Student: What is the target, and where does the binder sit on it?

Tutor: It is a TonB C-terminal domain-containing protein from an Acidobacteriota bacterium. TonB proteins help pass energy from the inner membrane to transporters in the outer membrane. No affinity has been measured behind any binding call here; outcomes and structures alike are computed predictions. The target's sequence, possibly one domain of the protein, is: MEEGVEGGVVGGVPGGVLGGVIGGTGDGVVMDYDQPPRAIKITQPKYPPDAFVKKIEGTVEVEILIDSTGRVAKARVVRSIPMLDGAALQTVYQWVFAPAIKNGRPVATVASAPVTFRIF

Student: And the binder?

Tutor: A nanobody, numbered sequentially along its chain rather than by an antibody scheme. The starting parent is: QVQLVETGGGLVQAGGSLRLSCAASGRTSGIRIMAWFRQAPGTEREFVALISVLGYANYADSVKGRFVISRDNDKNMAYLQMNSLKSEDTAIYYCGAREPGFGRPLRSPESYDYWGQGTQVTVSS

Here is the predicted structure of the unmutated complex.
């Protein structure tokens, strides 16, 4: 099944630190869905001014939790670009999806969300 | 470059428990999914369990309710608690890890970028 979400967006969100052991019991989050989540609204990131002046470019990879209503409920940076991470996190929370479908019902799932910053 | 090392395999009687560990080292930033696969003689490597960086897990039907995957992102560790073991659980267990990627199936071994050498689990009846 396909995972990942197209698009790039900007924003600032305080980074969370994931500490300790995380148990994976699957609290209603489905990864073997029948239909993947589908993007409805993808917004562009606002380039952080300091990163723009320094010409810092690239793609921040984020994991997002898309809930059963299609909203991004949680996000965590996977591949970091420090000056861009906050913008990337803030951006993905603005996105809206059609949720994943399992057995005909909307379900929460996780997906990769690349957020790309390019200077033209 | 990421290296994965499995530990915790061994011989155990049916109905028993065992806990596997997988330590990731090297350039571990960017690892999104850590997973366990297993392979018995004469079979293909099969999916057992996976866990995302946010801690959400998925299991093969054959192990649901008996195995629990977990991870410690600070220590770059993944764990597999195996309970109520059966003889059909006998296999070499491999830890796999993958970076973010589009369109790659999560439960296919071809979708994983890094592999450990495996640890033997033998369940005696």
């Amino acid at each position: 099944m396909e995972e990942g979400v197209e698009g790039g967006v900007v924003g600032g969100v305080p980074g969370g630190v994931l500490g300790g052991v995380i148990g994976g019991t699957g609290d209603g989050v489905v990864m073997d869905y029948d239909q993947p989540p589908r993007a409805i609204k993808i917004t562009q990131p606002k380039y952080p001014p300091d990163a723009f002046v320094k010409k810092i470019e690239g793609t921040v990879e984020v994991e997002i939790l898309i809930d059963s209503t299609g909203r991004v409920a949680k996000a965590r940076v996977v591949r970091s670009i420090p000056m861009l991470d906050g913008a990337a996190l803030q951006t993905v929370y603005q996105w809206v999806f059609a949720p994943a479908i399992k057995n005909g019902r909307p379900v929460a799932t996780v997906a990769s969300a690349p957020v790309t910053f390019r200077i033209f | 470059q990421v290296q994965l090392v499995e530990t915790g395999g061994g011989l155990v009687q049916a109905g028993g428990s065992l806990r596997l560990s997988c330590a990731a080292s090297g350039r571990t930033s960017g690892i999104r999914i850590m997973a366990w696969f297993r392979q018995a003689p004469g079979t293909e490597r099969e999916f057992v369990a996976l866990i995302s960086v946010l801690g959400y897990a998925n299991y093969a039907d054959s192990v649901k309710g008996r195995f629990v995957i977990s991870r410690d992102n600070d220590k770059n560790m993944a764990y597999l608690q195996m309970n109520s073991l059966k003889s059909e659980d006998t296999a070499i267990y491999y830890c796999g890890a993958r970076e973010p990627g589009f369109g790659r199936p999560l439960r296919s071994p071809e979708s994983y970028d890094y592999w450990g050498q495996g640890t033997q689990v033998t369940v005696s009846s």

Student: Which parts of the two meet?

Tutor: The modelled site is a strand surface including the target's Glu61 to Leu65, Lys74 to Arg79 and Thr109 to Pro114, flanked by loops that contain Val29, Met31 and Asp32. Apolar patches therefore lie beside charges of both signs. All three of the binder's variable loops (CDRs) take part.

Student: Take arginine 32 to lysine, in CDR1, with arginine 98 to tyrosine, in CDR3. Is that candidate predicted to bind more tightly than the parent?

Tutor: In the parent, Arg32 pairs with the target's Glu63, hydrogen-bonds to Ser112 and packs against Val78 and Ala111. Arg98 has no steady contact. No, binding is predicted to be weaker, and the parent stays. The model gives no reliable placement for either new residue. Lysine keeps the charge but lacks arginine's broad, flat head, which may matter here.

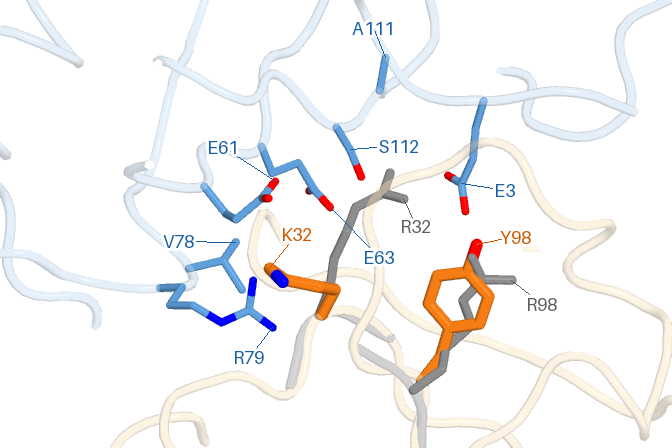
Arginine 32 to lysine and arginine 98 to tyrosine, laid onto the parent's pose, with the old side chains gray, the new ones orange and target residues including Glu63, Val78 and Ser112 blue. Dashes in these pictures mark polar contacts in a single prediction; some don't hold up in repeat predictions, and the text doesn't count them.

Student: Next, serine 52 to asparagine, in CDR2, alone. How is it predicted to alter the interaction?

Tutor: Ser52 hydrogen-bonds to the target's Glu63. The interaction is predicted to be diminished, so serine stays. Asn52 has no dependable modelled position. It is also polar, so its larger size is the likelier problem.

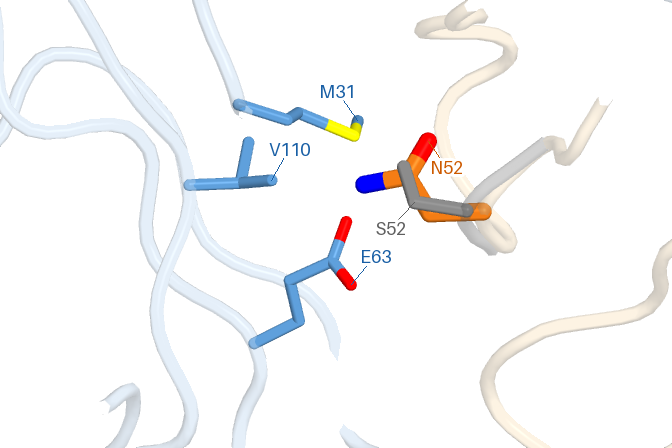
Serine 52 to asparagine, laid onto the parent's pose, near the target's Met31, Glu63 and Val110.

Student: What about leucine 54 to tyrosine with alanine 57 to valine, both in CDR2? Is that predicted to cost any binding?

Tutor: Leu54 bonds through its backbone to the target's Glu63 and packs on Glu63, Lys74 and Arg76. Ala57 makes only slight contact with Gly24, Thr25 and Met31. Yes, a large loss of binding is predicted, and the parent is kept. Neither newcomer can be placed with confidence. Both add bulk, which may crowd this surface, but the pair can't say which does the harm.

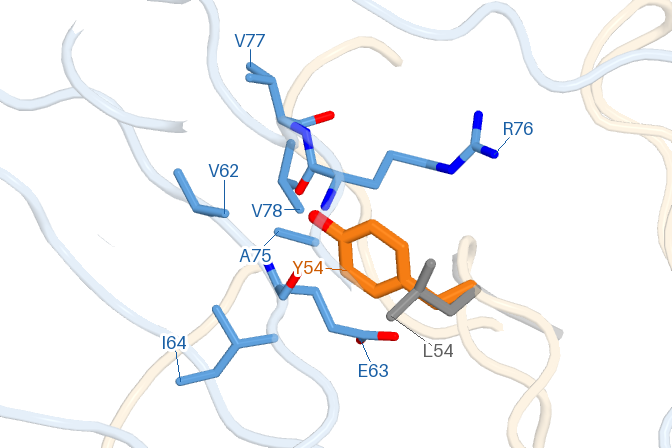
Leucine 54 to tyrosine, laid onto the parent's pose, near the target's Glu63, Ile64 and Arg76.

Student: Serine 52 to leucine, with phenylalanine 102 to tyrosine in CDR3. Is affinity expected to rise?

Tutor: Ser52 holds its bond to the target's Glu63, while Phe102 packs on Pro114. No; a decrease is expected, and the parent is unchanged. The new contacts are unresolved. Leucine can't hydrogen-bond through its side chain, so the link to Glu63 would go. The part played by Tyr102 is unclear.

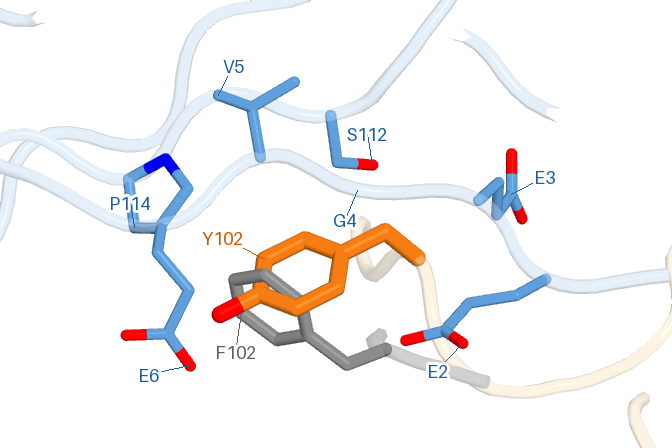
Phenylalanine 102 to tyrosine, laid onto the parent's pose, near the target's Ser112 and Pro114.

Student: Glycine 30 to asparagine in CDR1, and asparagine 58 to phenylalanine in CDR2. Is this predicted to be tighter than the parent?

Tutor: Gly30 shares a backbone-to-backbone hydrogen bond with the target's Val78, and Asn58 packs on Met31. No, the prediction is weaker binding, and neither change is carried forward. The model settles on no clear pose. Each new side chain is larger than the old one, so crowding is plausible.

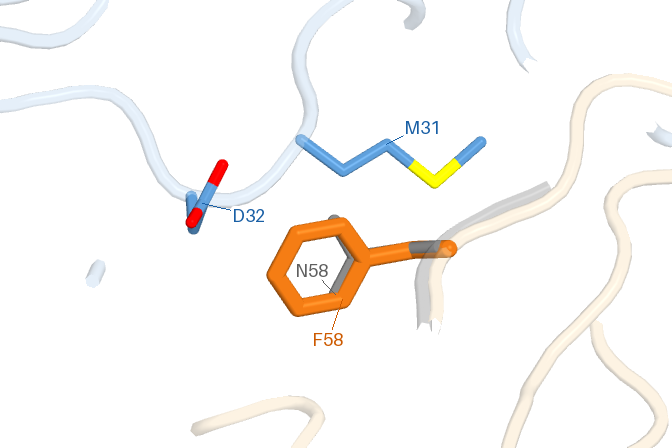
Asparagine 58 to phenylalanine, laid onto the parent's pose, near the target's Met31 and Asp32.

Student: Arginine 32 to aspartate, with alanine 57 to leucine. What is predicted to happen to the interaction?

Tutor: Arg32 is still the residue paired with the target's Glu63, and Ala57 still makes only light contact. The interaction is predicted to be diminished; the parent stands. No trustworthy contacts emerge for the new residues. Aspartate puts a negative charge where a positive one faced Glu63, so repulsion is a fair inference.

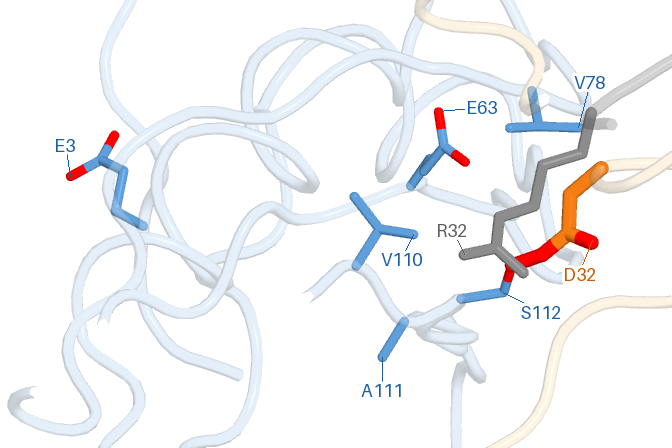
Arginine 32 to aspartate, near the target's Glu63, Val78 and Ser112.

Student: Valine 53 to isoleucine in CDR2, plus glycine 101 to isoleucine in CDR3. Any predicted cost?

Tutor: Val53 packs on the target's Glu63 and Arg76; Gly101 just reaches Ser112. Yes, binding is predicted to be lost, by a large margin, and the parent remains. The model can't fix either isoleucine in place. Position 101 gains far more bulk than position 53, but the pair doesn't separate them.

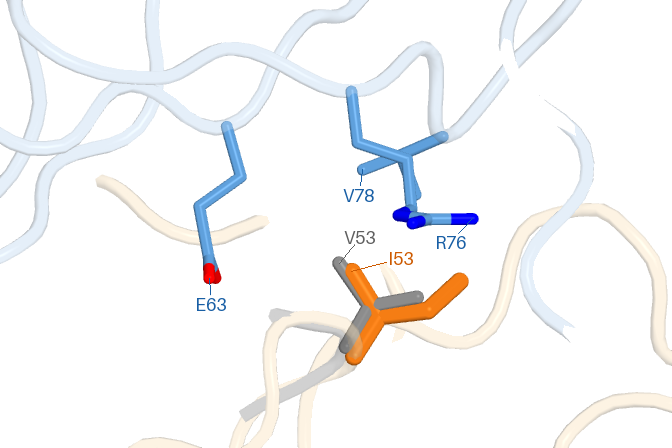
Valine 53 to isoleucine, laid onto the parent's pose, near the target's Glu63, Arg76 and Val78.

Student: Glycine 55 to valine and tyrosine 56 to leucine, neighbours in CDR2. Is higher affinity expected?

Tutor: Gly55 has no steady contact. Tyr56 packs on the target's Val29, Leu65 and Val110. No; a decrease is expected, and both original residues stay. The new arrangement is uncertain. Leucine is apolar but lacks the aromatic ring, which may be what this patch uses.

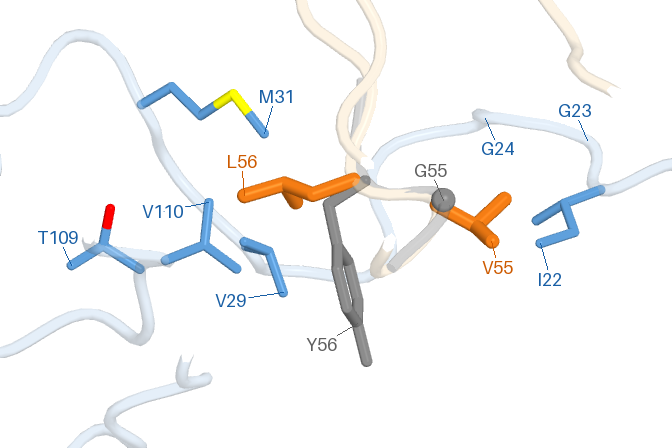
Tyrosine 56 to leucine and glycine 55 to valine, laid onto the parent's pose, near the target's Val29, Met31 and Val110.

Student: Leucine 50 to methionine, with leucine 54 to aspartate. Is this one predicted to be the tighter binder?

Tutor: Leu50 packs on the target's Met31, and Leu54 lies over Glu63, Lys74 and Arg76. No, much weaker binding is predicted, and the parent holds. Neither replacement has a well-defined position. Aspartate is short and charged, so it would give up apolar packing and sit near the like-charged Glu63.

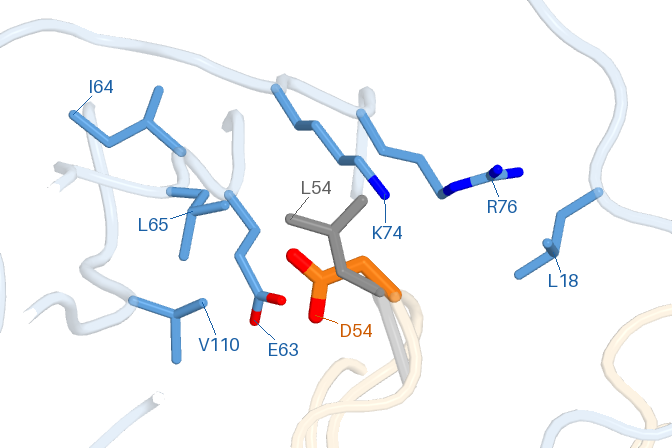
Leucine 54 to aspartate, laid onto the parent's pose, near the target's Glu63, Lys74 and Arg76.

Student: Leucine 54 to methionine, with asparagine 58 to serine. How is the interaction predicted to change?

Tutor: The old residues touch the target as before: Leu54 at Glu63, Lys74 and Arg76, Asn58 at Met31. The interaction is predicted to be enhanced, and this candidate becomes the parent with both changes. Met54 keeps the backbone bond to Glu63 and now packs on Glu63, Ile64, Leu65 and Arg76. Ser58 still packs on Met31. Methionine's flexible, apolar chain may suit this mixed surface, though the gain belongs to the pair.

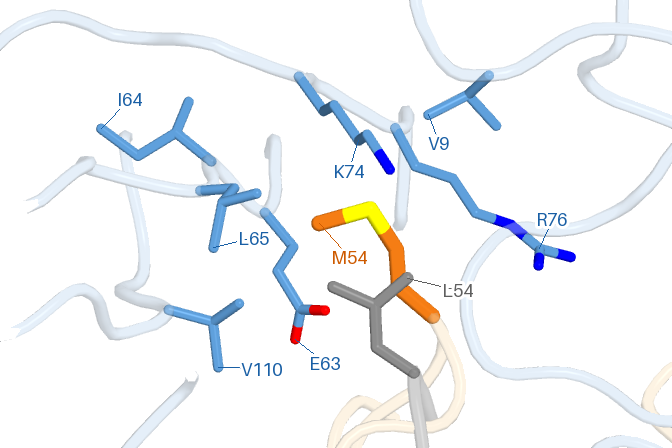
Leucine 54 to methionine, near the target's Glu63, Ile64, Leu65 and Arg76.

Student: On that parent, tyrosine 56 to asparagine and arginine 107 to phenylalanine, in CDR3. Is binding predicted to suffer?

Tutor: Tyr56 packs on the target's Val29 and Val110, and Arg107 forms a salt bridge with Asp32. Yes, a large loss is predicted, and the parent stays. The model offers no firm pose. Asparagine has no ring to cover the valines, and phenylalanine has no charge for Asp32; either could contribute.

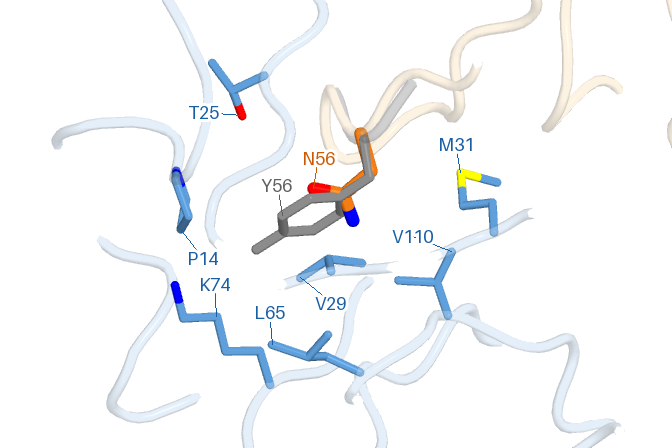
Tyrosine 56 to asparagine, laid onto the parent's pose, near the target's Val29, Leu65 and Val110.

Student: Isoleucine 31 to methionine and arginine 32 to tyrosine, side by side in CDR1. Is an increase in affinity expected?

Tutor: Ile31 only grazes the target's Val78. Arg32 has its salt bridge with Glu63 and its hydrogen bond to Ser112. Yes, an increase is expected, and both changes join the parent. Met31 still makes only light contact with Val78. Tyr32 packs on Glu63, Val78 and Ser112, and its side chain hydrogen-bonds to Ser112's backbone. Val53 now bonds to Glu63 through its own backbone. An aromatic ring that can also hydrogen-bond may make up for the lost charge pair, but the two changes aren't separated.

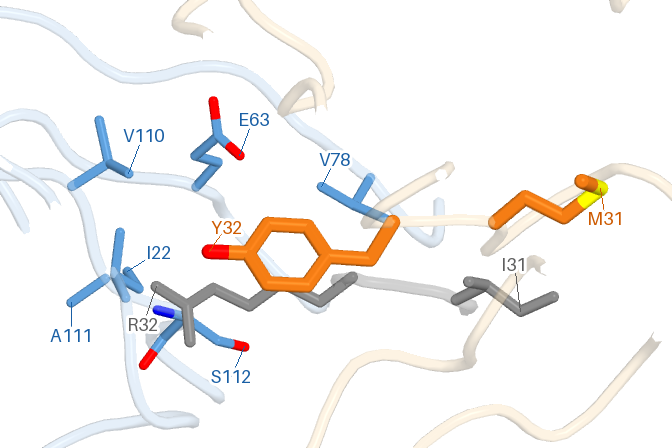
Arginine 32 to tyrosine and isoleucine 31 to methionine, near the target's Glu63, Val78 and Ser112.

Student: Now leucine 106 to phenylalanine in CDR3, alone. Is it predicted to be tighter than the parent?

Tutor: Leu106 has no steady contact in this parent. Yes, tighter binding is predicted, and Phe106 is carried forward. It packs on the target's Met31, and the pose shifts. The binder's own Met31 now shares a backbone-to-backbone bond with the target's Val78, replacing Gly30's, while Tyr32 loses its packing on Glu63 and Val78. Phenylalanine's larger aromatic surface probably helps it reach the target's methionine.

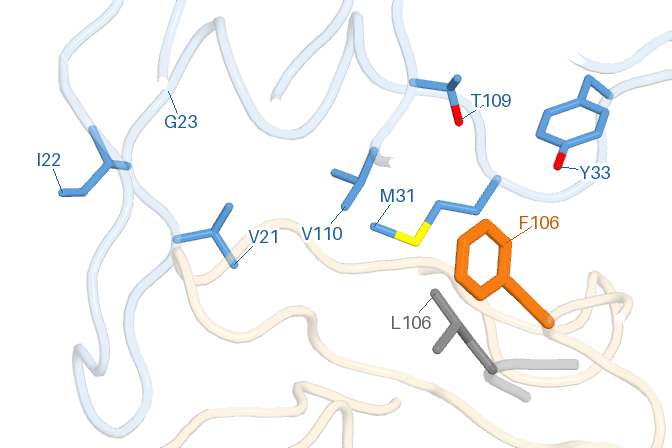
Leucine 106 to phenylalanine, near the target's Met31, Tyr33 and Val110.

Student: Tyrosine 56 to aspartate, with proline 100 to tyrosine in CDR3. What is that predicted to do to the interaction?

Tutor: Tyr56 covers the target's Val29, Leu65 and Val110; Pro100 packs on Glu61 and Val78. The interaction is predicted to be greatly diminished, so the parent is retained. The new contacts can't be read with confidence. A charged aspartate is a poor match for an apolar patch, though Tyr100 may also do harm.

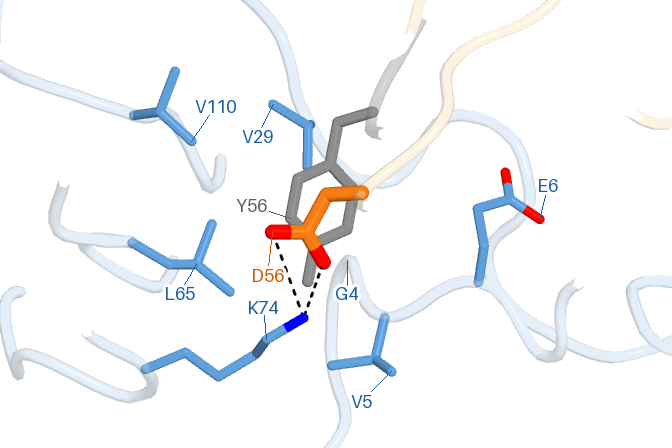
Tyrosine 56 to aspartate, near the target's Val29, Leu65 and Val110.

Student: Valine 53 to threonine, with glutamate 99 to leucine in CDR3. Is there a predicted cost?

Tutor: Val53 bonds through its backbone to the target's Glu63 and packs on Glu63 and Val78. Glu99 forms a salt bridge with Arg79. Yes, a large loss is predicted, and neither change is kept. Thr53 holds those contacts and adds a hydrogen bond to Glu63, but Leu99 touches nothing steadily. The backbone bond between the binder's Met31 and Val78 also goes. Losing the charge pair with Arg79 is a likely contributor.

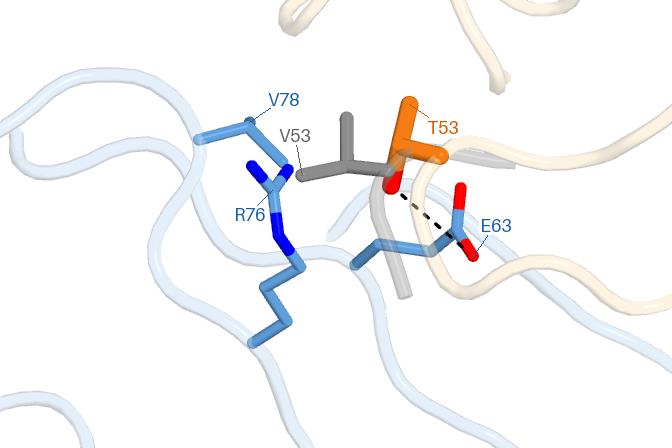
Valine 53 to threonine, in the pair with glutamate 99 to leucine, near the target's Glu63, Arg76 and Val78.

Student: The same valine 53 to threonine, now with proline 105 to lysine. Is affinity expected to increase?

Tutor: Val53 has the contacts just described, and Pro105 has none that are steady. No; a large decrease is expected, and the parent stays. Thr53 again gains a hydrogen bond to the target's Glu63 but no longer packs on it. Lys105 finds no partner. Pro100 loses Glu61, and Arg107 loses its packing on Asp32. The contacts don't fully explain so large a drop.

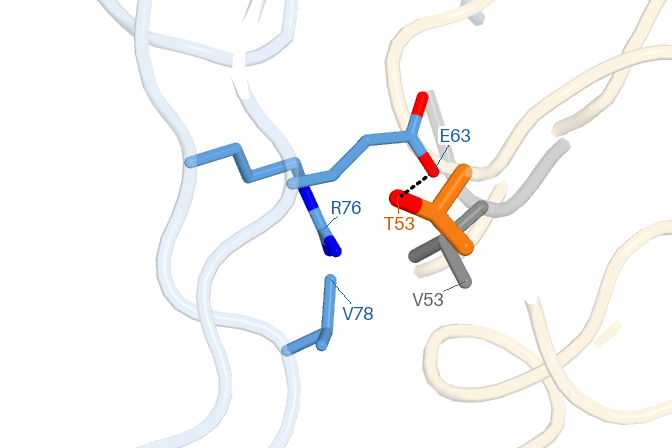
Valine 53 to threonine, in the pair with proline 105 to lysine, near the target's Glu63, Arg76 and Val78.

Student: And glutamate 99 to leucine with proline 105 to lysine? Is that predicted to be tighter?

Tutor: Glu99 has its salt bridge with the target's Arg79; Pro105 has no steady contact. No, much weaker binding is predicted, and the parent is unchanged. Leu99 and Lys105 both lack steady contacts. Tyr56 gains Ile22 and Pro100 gains Ser112, but the binder's Met31 no longer packs on Val78. An uncharged leucine can't pair with Arg79, which may outweigh those gains.

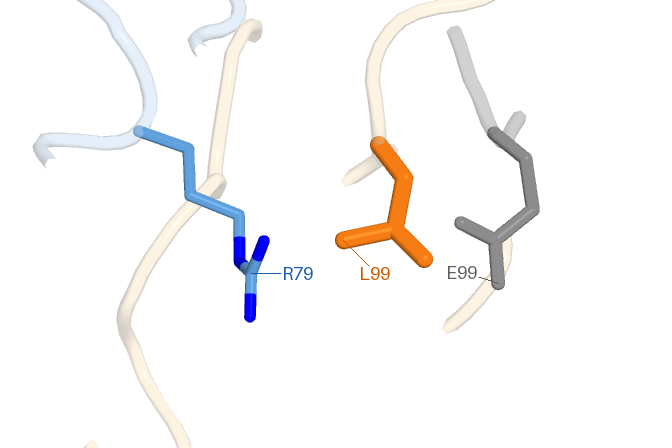
Glutamate 99 to leucine, near the target's Arg79.

Student: So which design is predicted to be the best overall?

Tutor: The parent that took phenylalanine 106. It carries Met31, Tyr32, Met54, Ser58 and Phe106, and is predicted to bind far better than the starting design. Its sequence is: QVQLVETGGGLVQAGGSLRLSCAASGRTSGMYIMAWFRQAPGTEREFVALISVMGYASYADSVKGRFVISRDNDKNMAYLQMNSLKSEDTAIYYCGAREPGFGRPFRSPESYDYWGQGTQVTVSS

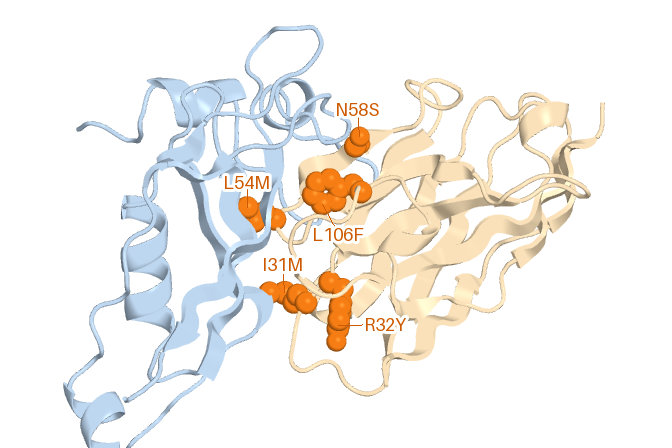
The whole final complex, with the target pale blue, the binder pale orange and the side chains that differ from the start shown as orange spheres.

Student: What does this target want from a binder?

Tutor: The predictions favor a CDR2 that holds Glu63. Ser52 bonds to it, as do the backbones of Val53 and Met54. Position 52 wants a small polar residue: asparagine alone is predicted to be worse. Position 54 favors flexible, apolar methionine over tyrosine or aspartate, though each was tried with a partner. Position 53 looks best left as valine, although its replacements were never tested alone.

Student: And the rest?

Tutor: Keep an aromatic residue at 56, over Val29, Leu65 and Val110; leucine, asparagine and aspartate all sit in losing pairs. At 58, small serine appears in a winning pair and bulky phenylalanine in a losing one. In CDR3, phenylalanine 106 against the target's Met31 has the clearest support, since it was changed alone. Keep an acid at 99 for Arg79 and a base at 107 for Asp32, with the caution that their replacements came in pairs. In CDR1, methionine 31 and tyrosine 32 are favored together, though Tyr32 has no steady contact in the final model, so its role remains open. Avoid an acid at 32 facing Glu63, added bulk at 57 or 101, and lysine at 105, which finds no partner. These, too, are cautions drawn from paired changes.